# Shaping an antibody interface against a mycobacterial methyltransferase

An aspartate in a surface loop, held between two antibody arginines, is the most distinctive residue of this site. It belongs to the target, an S-adenosyl-L-methionine-dependent methyltransferase from Mycobacteriaceae, and the binder is an antibody Fv. Nothing here is measured: structures and binding effects alike are computed predictions.

Target sequence: MPRTDNDSWDITQSVGSTALGVAAARAAETESENPLINDPFARVFVDAAGAGMWSIYADPALLAKAVEIEPEVRTQTQLMVDFMATRTAFFDEFFLGAADAGVRQVVILASGLDARSWRLPWPDGTVVYELDQPKVLDFKTATLRDHGADPTAQLVTIPIDLRQDWPKALQD

Starting design: VH: EVQLVESGGGLVQPGGSLRLSCAASGFTFSNYNIHWVRQAPGKGLEWVARIQVRGRYTRYADSVKGRFTISADTSKNTAYLQMNSLRAEDTAVYYCSRDYGTYRFALDVWGQGTLVTVSS VL: DIQMTQSPSSLSASVGDRVTITCRASQDVYTFLAWYQQKPGKAPKLLIYSARRLQSGVPSRFSGSRSGTDFTLTISSLQPEDFATYYCQQTYKLPLTFGQGTKVEIK

Predicted starting complex, target first:
Amino acid sequence: MPRTDNDSWDITQSVGSTALGVAAARAAETESENPLINDPFARVFVDAAGAGMWSIYADPALLAKAVEIEPEVRTQTQLMVDFMATRTAFFDEFFLGAADAGVRQVVILASGLDARSWRLPWPDGTVVYELDQPKVLDFKTATLRDHGADPTAQLVTIPIDLRQDWPKALQD
Amino acid sequence: EVQLVESGGGLVQPGGSLRLSCAASGFTFSNYNIHWVRQAPGKGLEWVARIQVRGRYTRYADSVKGRFTISADTSKNTAYLQMNSLRAEDTAVYYCSRDYGTYRFALDVWGQGTLVTVSS
Amino acid sequence: DIQMTQSPSSLSASVGDRVTITCRASQDVYTFLAWYQQKPGKAPKLLIYSARRLQSGVPSRFSGSRSGTDFTLTISSLQPEDFATYYCQQTYKLPLTFGQGTKVEIK
């Protein structure tokens, strides 16, 4: 396994690009007229990363240009935004329902660029463990800190190499 | 009813200290951020400080860093602004206000304000 | 820091007039903008959040809009209770910053 690939990896490469696409879709939904979700941090990640393939979801002017070339892009983009919004709302409801039932320790594997630990109203005493690649966790936490945002639960980040035994890392 | 009530304002000499209180009622205090925003006489609004009550994370405007300390006591549902090394330019009405996590930067409830005058 | 520039600094209007106040951000703040109303001797009151969403209890004659970094507060038909000073505030990034205010006066 190439050791140096992780050292040169940035958030805009393959796995990070997918996470930015999902974040851009959440930002588009949040900024829409009647949003299903409210993720004020999704835009912060998109802004910090700059332009890329994900921009089609989060930049209305770029979408308008793409639609002029290929009208079906409007429908495809909207379906992706709607899907991500529905998925986000479902998981938000799941996490808050578990918290209402008394759960105070939460593990999120491959947390990506969803800022649940910052944006959900976690009850007192909640600890959220976020497991992901070091560069994803570093980008998320540094970007939100620089923006003046802080978690609403006790956040424990556990950076992992996806080839390693992440259950053992959680136990540490 | 949701309420924020400031107290502790008054006249103080330059270099002096003053502690403002913001008593909260009608909502779950720990779910919110508490902000201090000030308004000099005849002037606009200036953000001063914020505390995220649950996590106790604090942020400050550059003009007050090192001199002002925001804090909260959840057992009393009260936030505080400790103001040290006061200067004439700190003269203002001080408002406390709140935001909620999902719209954490919109200030939906404000107190009535308390006047701080820094004068020789 | 993100600077918020309001215009006009004041305006005179009659009851029933359509009033428009503008606010420009020094950088993109997307939809993260709030509008407040302040009457003399009183605390500010939230009118609009997320650029165009009406706060609960605020009359429907108030509306907000965005074009890029330009934001507009509109009062469709000015009422006697609307004579006040209005502030915009970006809600995107700390430090929170306000426009300098727009005073709406009776003509």

Binder residues are marked HC (heavy chain) or LC (light chain) and numbered sequentially along each chain; unmarked residues are the target's. Each round is compared with the template, the best design so far.

## Round 1

The variant with arginine in place of HC Tyr103 is predicted to have lower affinity. This CDR-H3 tyrosine only grazes Asn38, and the variant cannot be placed reliably, so contacts do not explain the loss.

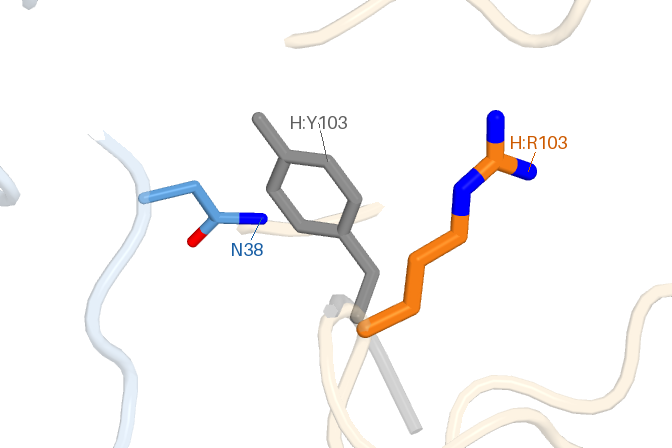
Arginine in place of HC Tyr103 near Asn38, with the old side chain gray, the new orange and target residues blue. Each close-up shows one of several predicted models, with close polar atoms joined by dashes; the text follows the consensus of the predictions, so the two can differ.

## Round 2

Glutamate in place of HC Gln52, asparagine in place of HC Arg59 and aspartate in place of HC Gly101 make predicted binding weaker, leaving the pose uncertain. In the template's CDR-H2, the glutamine hydrogen-bonds to the backbone of Asp150 and Pro151, and the arginine forms a salt bridge with Asp150. The glycine has no steady contact. Added negative charge near Asp150 plausibly hurts, though no substitution is isolated.

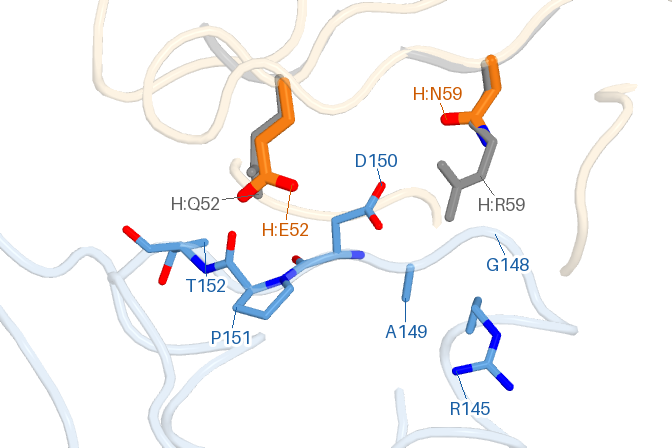
Glutamate in place of HC Gln52 and asparagine in place of HC Arg59, overlaid on the template pose near Asp150 and Pro151.

## Round 3

Once lysine is introduced in place of both HC Ser30 and LC Tyr30, with phenylalanine in place of HC Arg104, the modelled interaction weakens. The serine only brushes Asp124, but the arginine rests on Phe41, and the tyrosine lies against Arg43 and hydrogen-bonds to Asp47. No dependable pose emerges, and the loss cannot be apportioned.

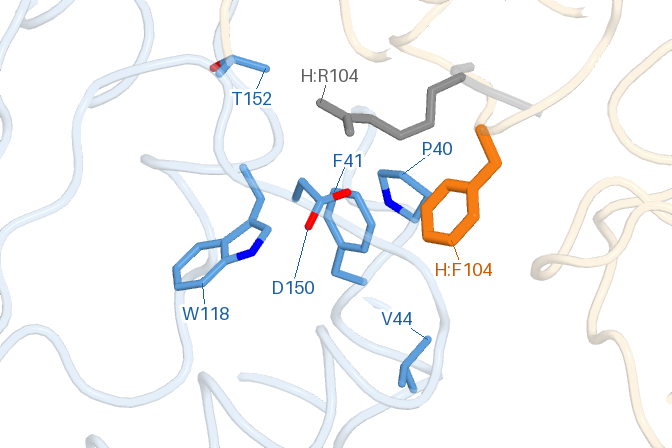
Phenylalanine in place of HC Arg104, overlaid on the template pose near Pro40 and Phe41.

## Round 4

Tyrosine in place of HC Arg54 is predicted to be affinity-lowering. This CDR-H2 arginine bonds to the Trp122 backbone, lies against Pro123 and pairs with Asp124. The variant's placement is uncertain, but a neutral ring cannot replace that salt bridge.

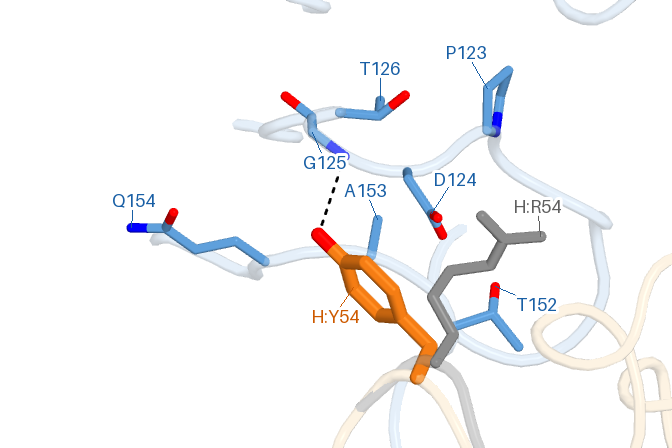
Tyrosine in place of HC Arg54, near Pro123 and Asp124.

## Round 5

Threonine in place of HC Arg54, leucine in place of LC Phe32 and serine in place of LC Lys93 make computed binding weaker, with no reliable pose. The Asp124 salt bridge is again forfeited, along with a ring against Pro40 and Arg43 and a long side chain against His147. Any of these could contribute.

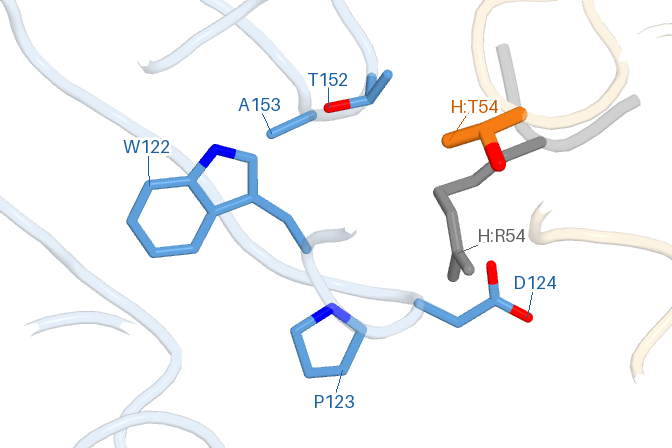
Threonine in place of HC Arg54, overlaid on the template pose near Trp122 and Asp124.

## Round 6

With aspartate in place of LC Arg52, the predicted interaction weakens. This CDR-L2 arginine donates hydrogen bonds to the backbone of Glu31 and Ser32. The new pose is unresolved, but aspartate cannot donate those bonds and may be repelled by Glu31 and Glu33. The starting design remains the template.

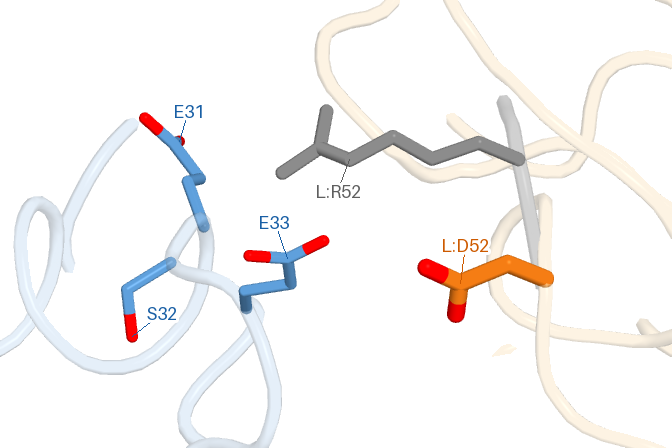
Aspartate in place of LC Arg52, near Glu31, Ser32 and Glu33.

## Round 7

Tyrosine in place of LC Phe32 is predicted to be strongly affinity-enhancing. The CDR-L1 ring keeps its contacts with Pro40 and Arg43 and now also touches and hydrogen-bonds to Glu31, while LC Arg52 gains contact with Glu33. The hydroxyl apparently adds a polar link without sacrificing packing. This variant becomes the template.

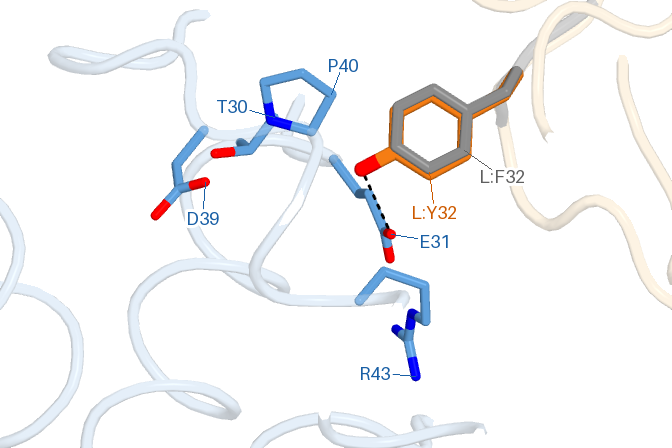
Tyrosine in place of LC Phe32, near Glu31, Pro40 and Arg43.

## Round 8

Lysine in place of HC Arg54, aspartate in place of HC Gly101 and isoleucine in place of LC Thr31 make predicted binding stronger. Lysine keeps the positive charge and the Trp122 backbone bond, but here lacks the Asp124 salt bridge and touches Thr152 without bonding to it. The aspartate also reaches Thr152, and isoleucine, like threonine, rests on Glu31.

The Glu31 and Glu33 contacts gained in round 7 disappear, so contacts explain the improvement poorly. All three substitutions enter the template and share the credit.

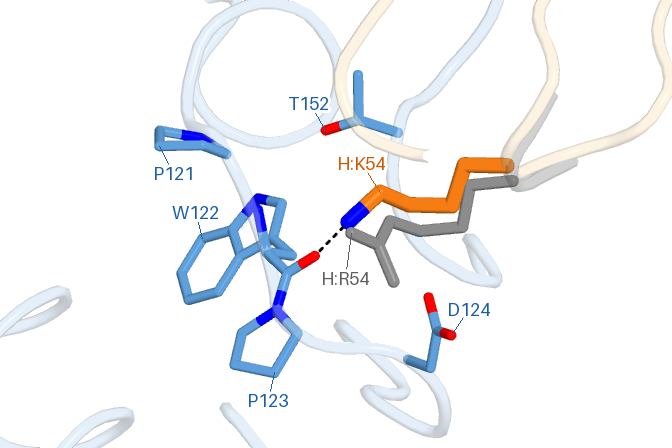
Lysine in place of HC Arg54, near Trp122, Asp124 and Thr152.

## Round 9

Once histidine is introduced in place of LC Ile31, the modelled interaction weakens sharply. Both residues touch Glu31, and HC Arg104 even gains a bond to the Pro40 backbone, so the contacts offer no explanation. A compact, branched side chain may simply fit better.

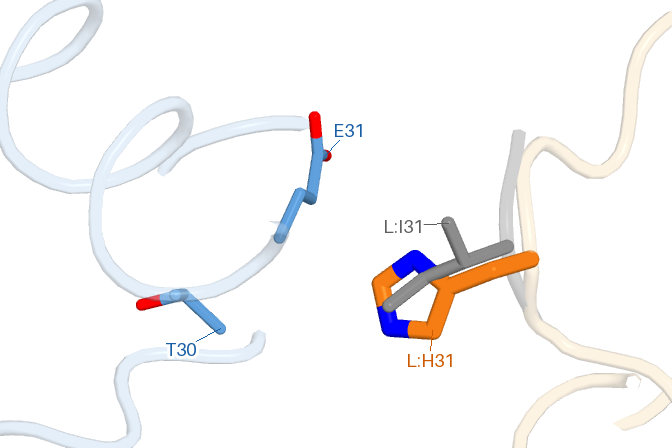
Histidine in place of LC Ile31, near target Thr30 and Glu31.

## Round 10

The variant with methionine in place of HC Tyr57, tryptophan in place of LC Arg53 and glutamine in place of LC Leu94 has lower predicted affinity. Methionine keeps contact with Asp150 but loses Pro151, and tryptophan merely skims Glu33, whose backbone the arginine bonds. These losses seem to outweigh glutamine's added hydrogen bond to the Gly148 backbone.

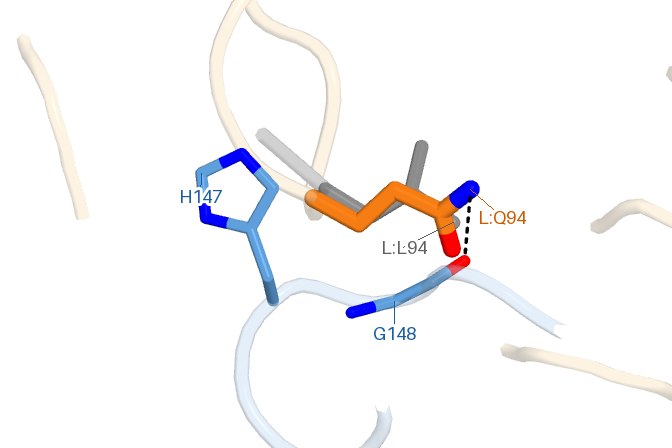
Glutamine in place of LC Leu94, near His147 and Gly148.

## Round 11

Methionine in place of HC Arg104 makes computed binding stronger. This CDR-H3 position now covers Pro40 as well as Phe41, although HC Thr102 loses contact with Arg119. A flexible, uncharged side chain probably suits this nonpolar patch better, and the substitution joins the template.

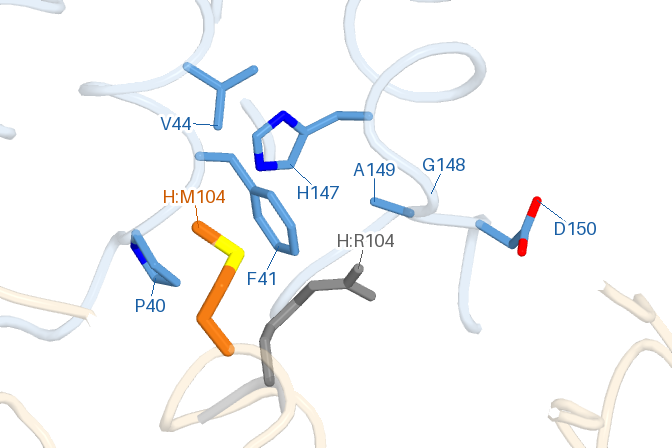
Methionine in place of HC Arg104, near Pro40 and Phe41.

## Round 12

With proline in place of HC Tyr100, the predicted interaction persists essentially unaltered. The tyrosine only brushes Pro121 and proline makes no lasting contact, suggesting little is at stake. The template keeps tyrosine.

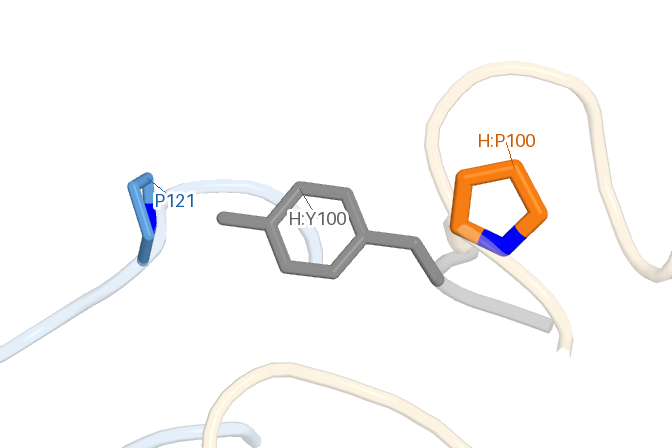
Proline in place of HC Tyr100, near Pro121.

## Round 13

Valine in place of LC Leu94 is modelled as roughly affinity-preserving. This CDR-L3 position retains its main-chain bond with His147 and its packing against Gly148, which apparently suffices, although HC Lys54 loses Thr152 and LC Arg53 loses its Ser32 backbone bond. The template keeps leucine.

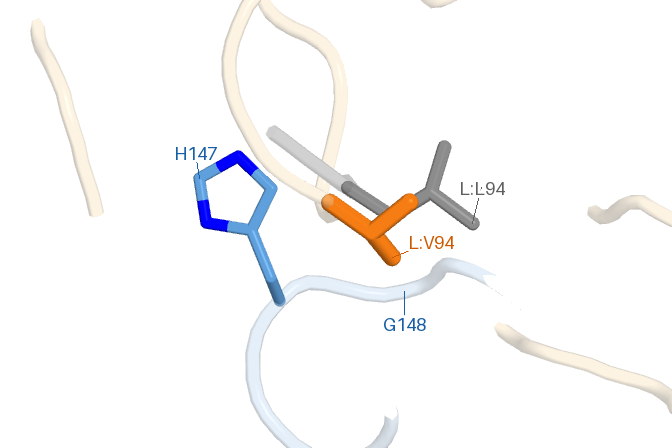
Valine in place of LC Leu94, near His147 and Gly148.

## Round 14

Isoleucine in place of HC Arg59, with threonine in place of both LC Lys93 and LC Leu94, makes predicted binding much weaker. Isoleucine gives up the Asp150 salt bridge and an Arg145 backbone bond, and scarcely reaches Gly148. LC Thr93 only grazes His147, while LC Thr94 loses both His147 and Gly148. Loosening this whole stretch probably explains the drop, despite LC Arg52 regaining its backbone bonds.

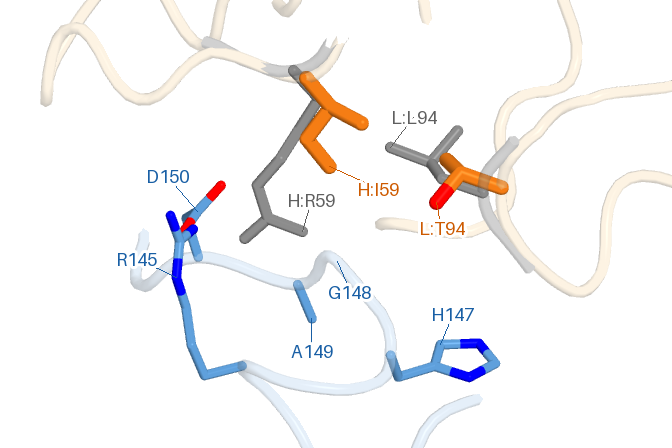
Isoleucine in place of HC Arg59 and threonine in place of LC Leu94, near His147, Gly148 and Asp150.

## Round 15

Once glutamate stands in place of LC Ile31, leucine in place of LC Tyr92 and glutamine in place of LC Leu94, the computed interaction weakens greatly. The CDR-L3 tyrosine lies across Arg43, Val44 and His147 and hydrogen-bonds to Asp47, whereas leucine hardly reaches Arg43 or His147. Glutamine loses the His147 main-chain bond it keeps in round 10, and the new glutamate meets a like charge in Glu31. The HC Arg50 salt bridge with Asp150 also breaks, suggesting widespread disturbance.

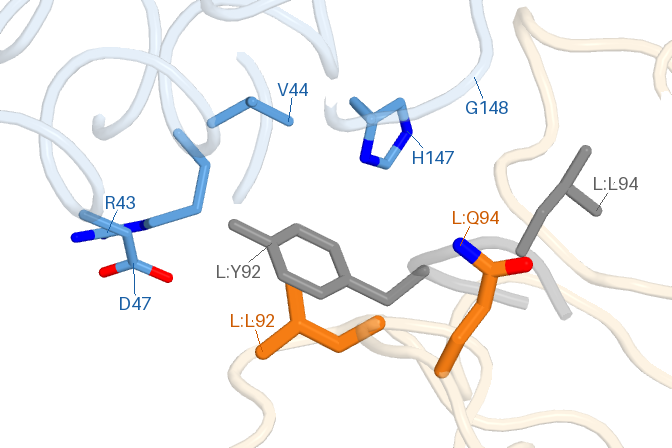
Leucine in place of LC Tyr92 and glutamine in place of LC Leu94, near Arg43, Asp47 and His147.

## Round 16

Asparagine in place of LC Tyr92 is predicted to be strongly affinity-lowering. Its backbone still bonds to His147, but the ring's packing and the Asp47 bond vanish, and HC Arg59 and LC Leu94 both lose Gly148. This single substitution suggests that the tyrosine side chain also steadies neighbouring contacts.

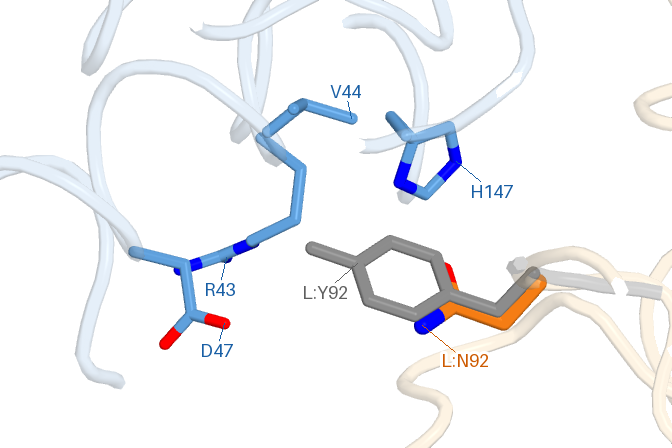
Asparagine in place of LC Tyr92, near Arg43, Val44, Asp47 and His147.

## What the target wants

The best design is the round 11 template, carrying HC Lys54, HC Asp101, HC Met104, LC Ile31 and LC Tyr32. Its predicted binding is far better than the starting design's, with moderate confidence in the modelled interface.

Final design: VH: EVQLVESGGGLVQPGGSLRLSCAASGFTFSNYNIHWVRQAPGKGLEWVARIQVKGRYTRYADSVKGRFTISADTSKNTAYLQMNSLRAEDTAVYYCSRDYDTYMFALDVWGQGTLVTVSS VL: DIQMTQSPSSLSASVGDRVTITCRASQDVYIYLAWYQQKPGKAPKLLIYSARRLQSGVPSRFSGSRSGTDFTLTISSLQPEDFATYYCQQTYKLPLTFGQGTKVEIK

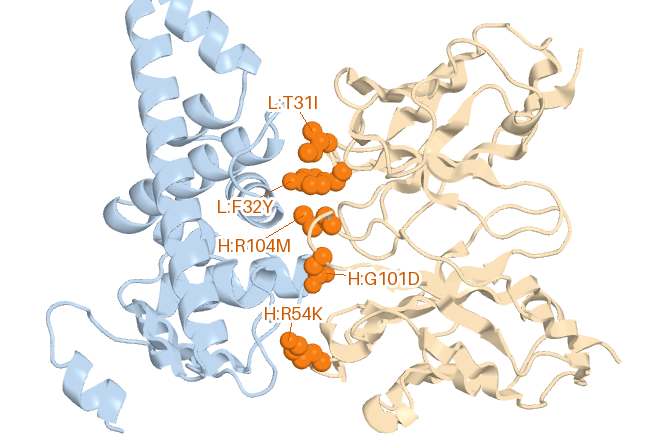
The final complex, with the target pale blue, the binder pale orange and side chains that differ from the start as orange spheres.

The predictions favor tyrosine at LC 92, spanning Arg43, Val44, Asp47 and His147, and at LC 32, beside Pro40. They favor flexible, nonpolar methionine at HC 104, over Pro40 and Phe41. The acidic loops appear to want positive partners: a basic residue at HC 54 for Asp124 and, on less direct evidence, arginines at HC 50 and HC 59 for Asp150. Leucine or valine serves at LC 94, and HC 100 tolerates proline.

The predictions disfavor aspartate at LC 52, histidine at LC 31, arginine at HC 103, neutral residues at HC 54 and smaller replacements for LC Tyr92.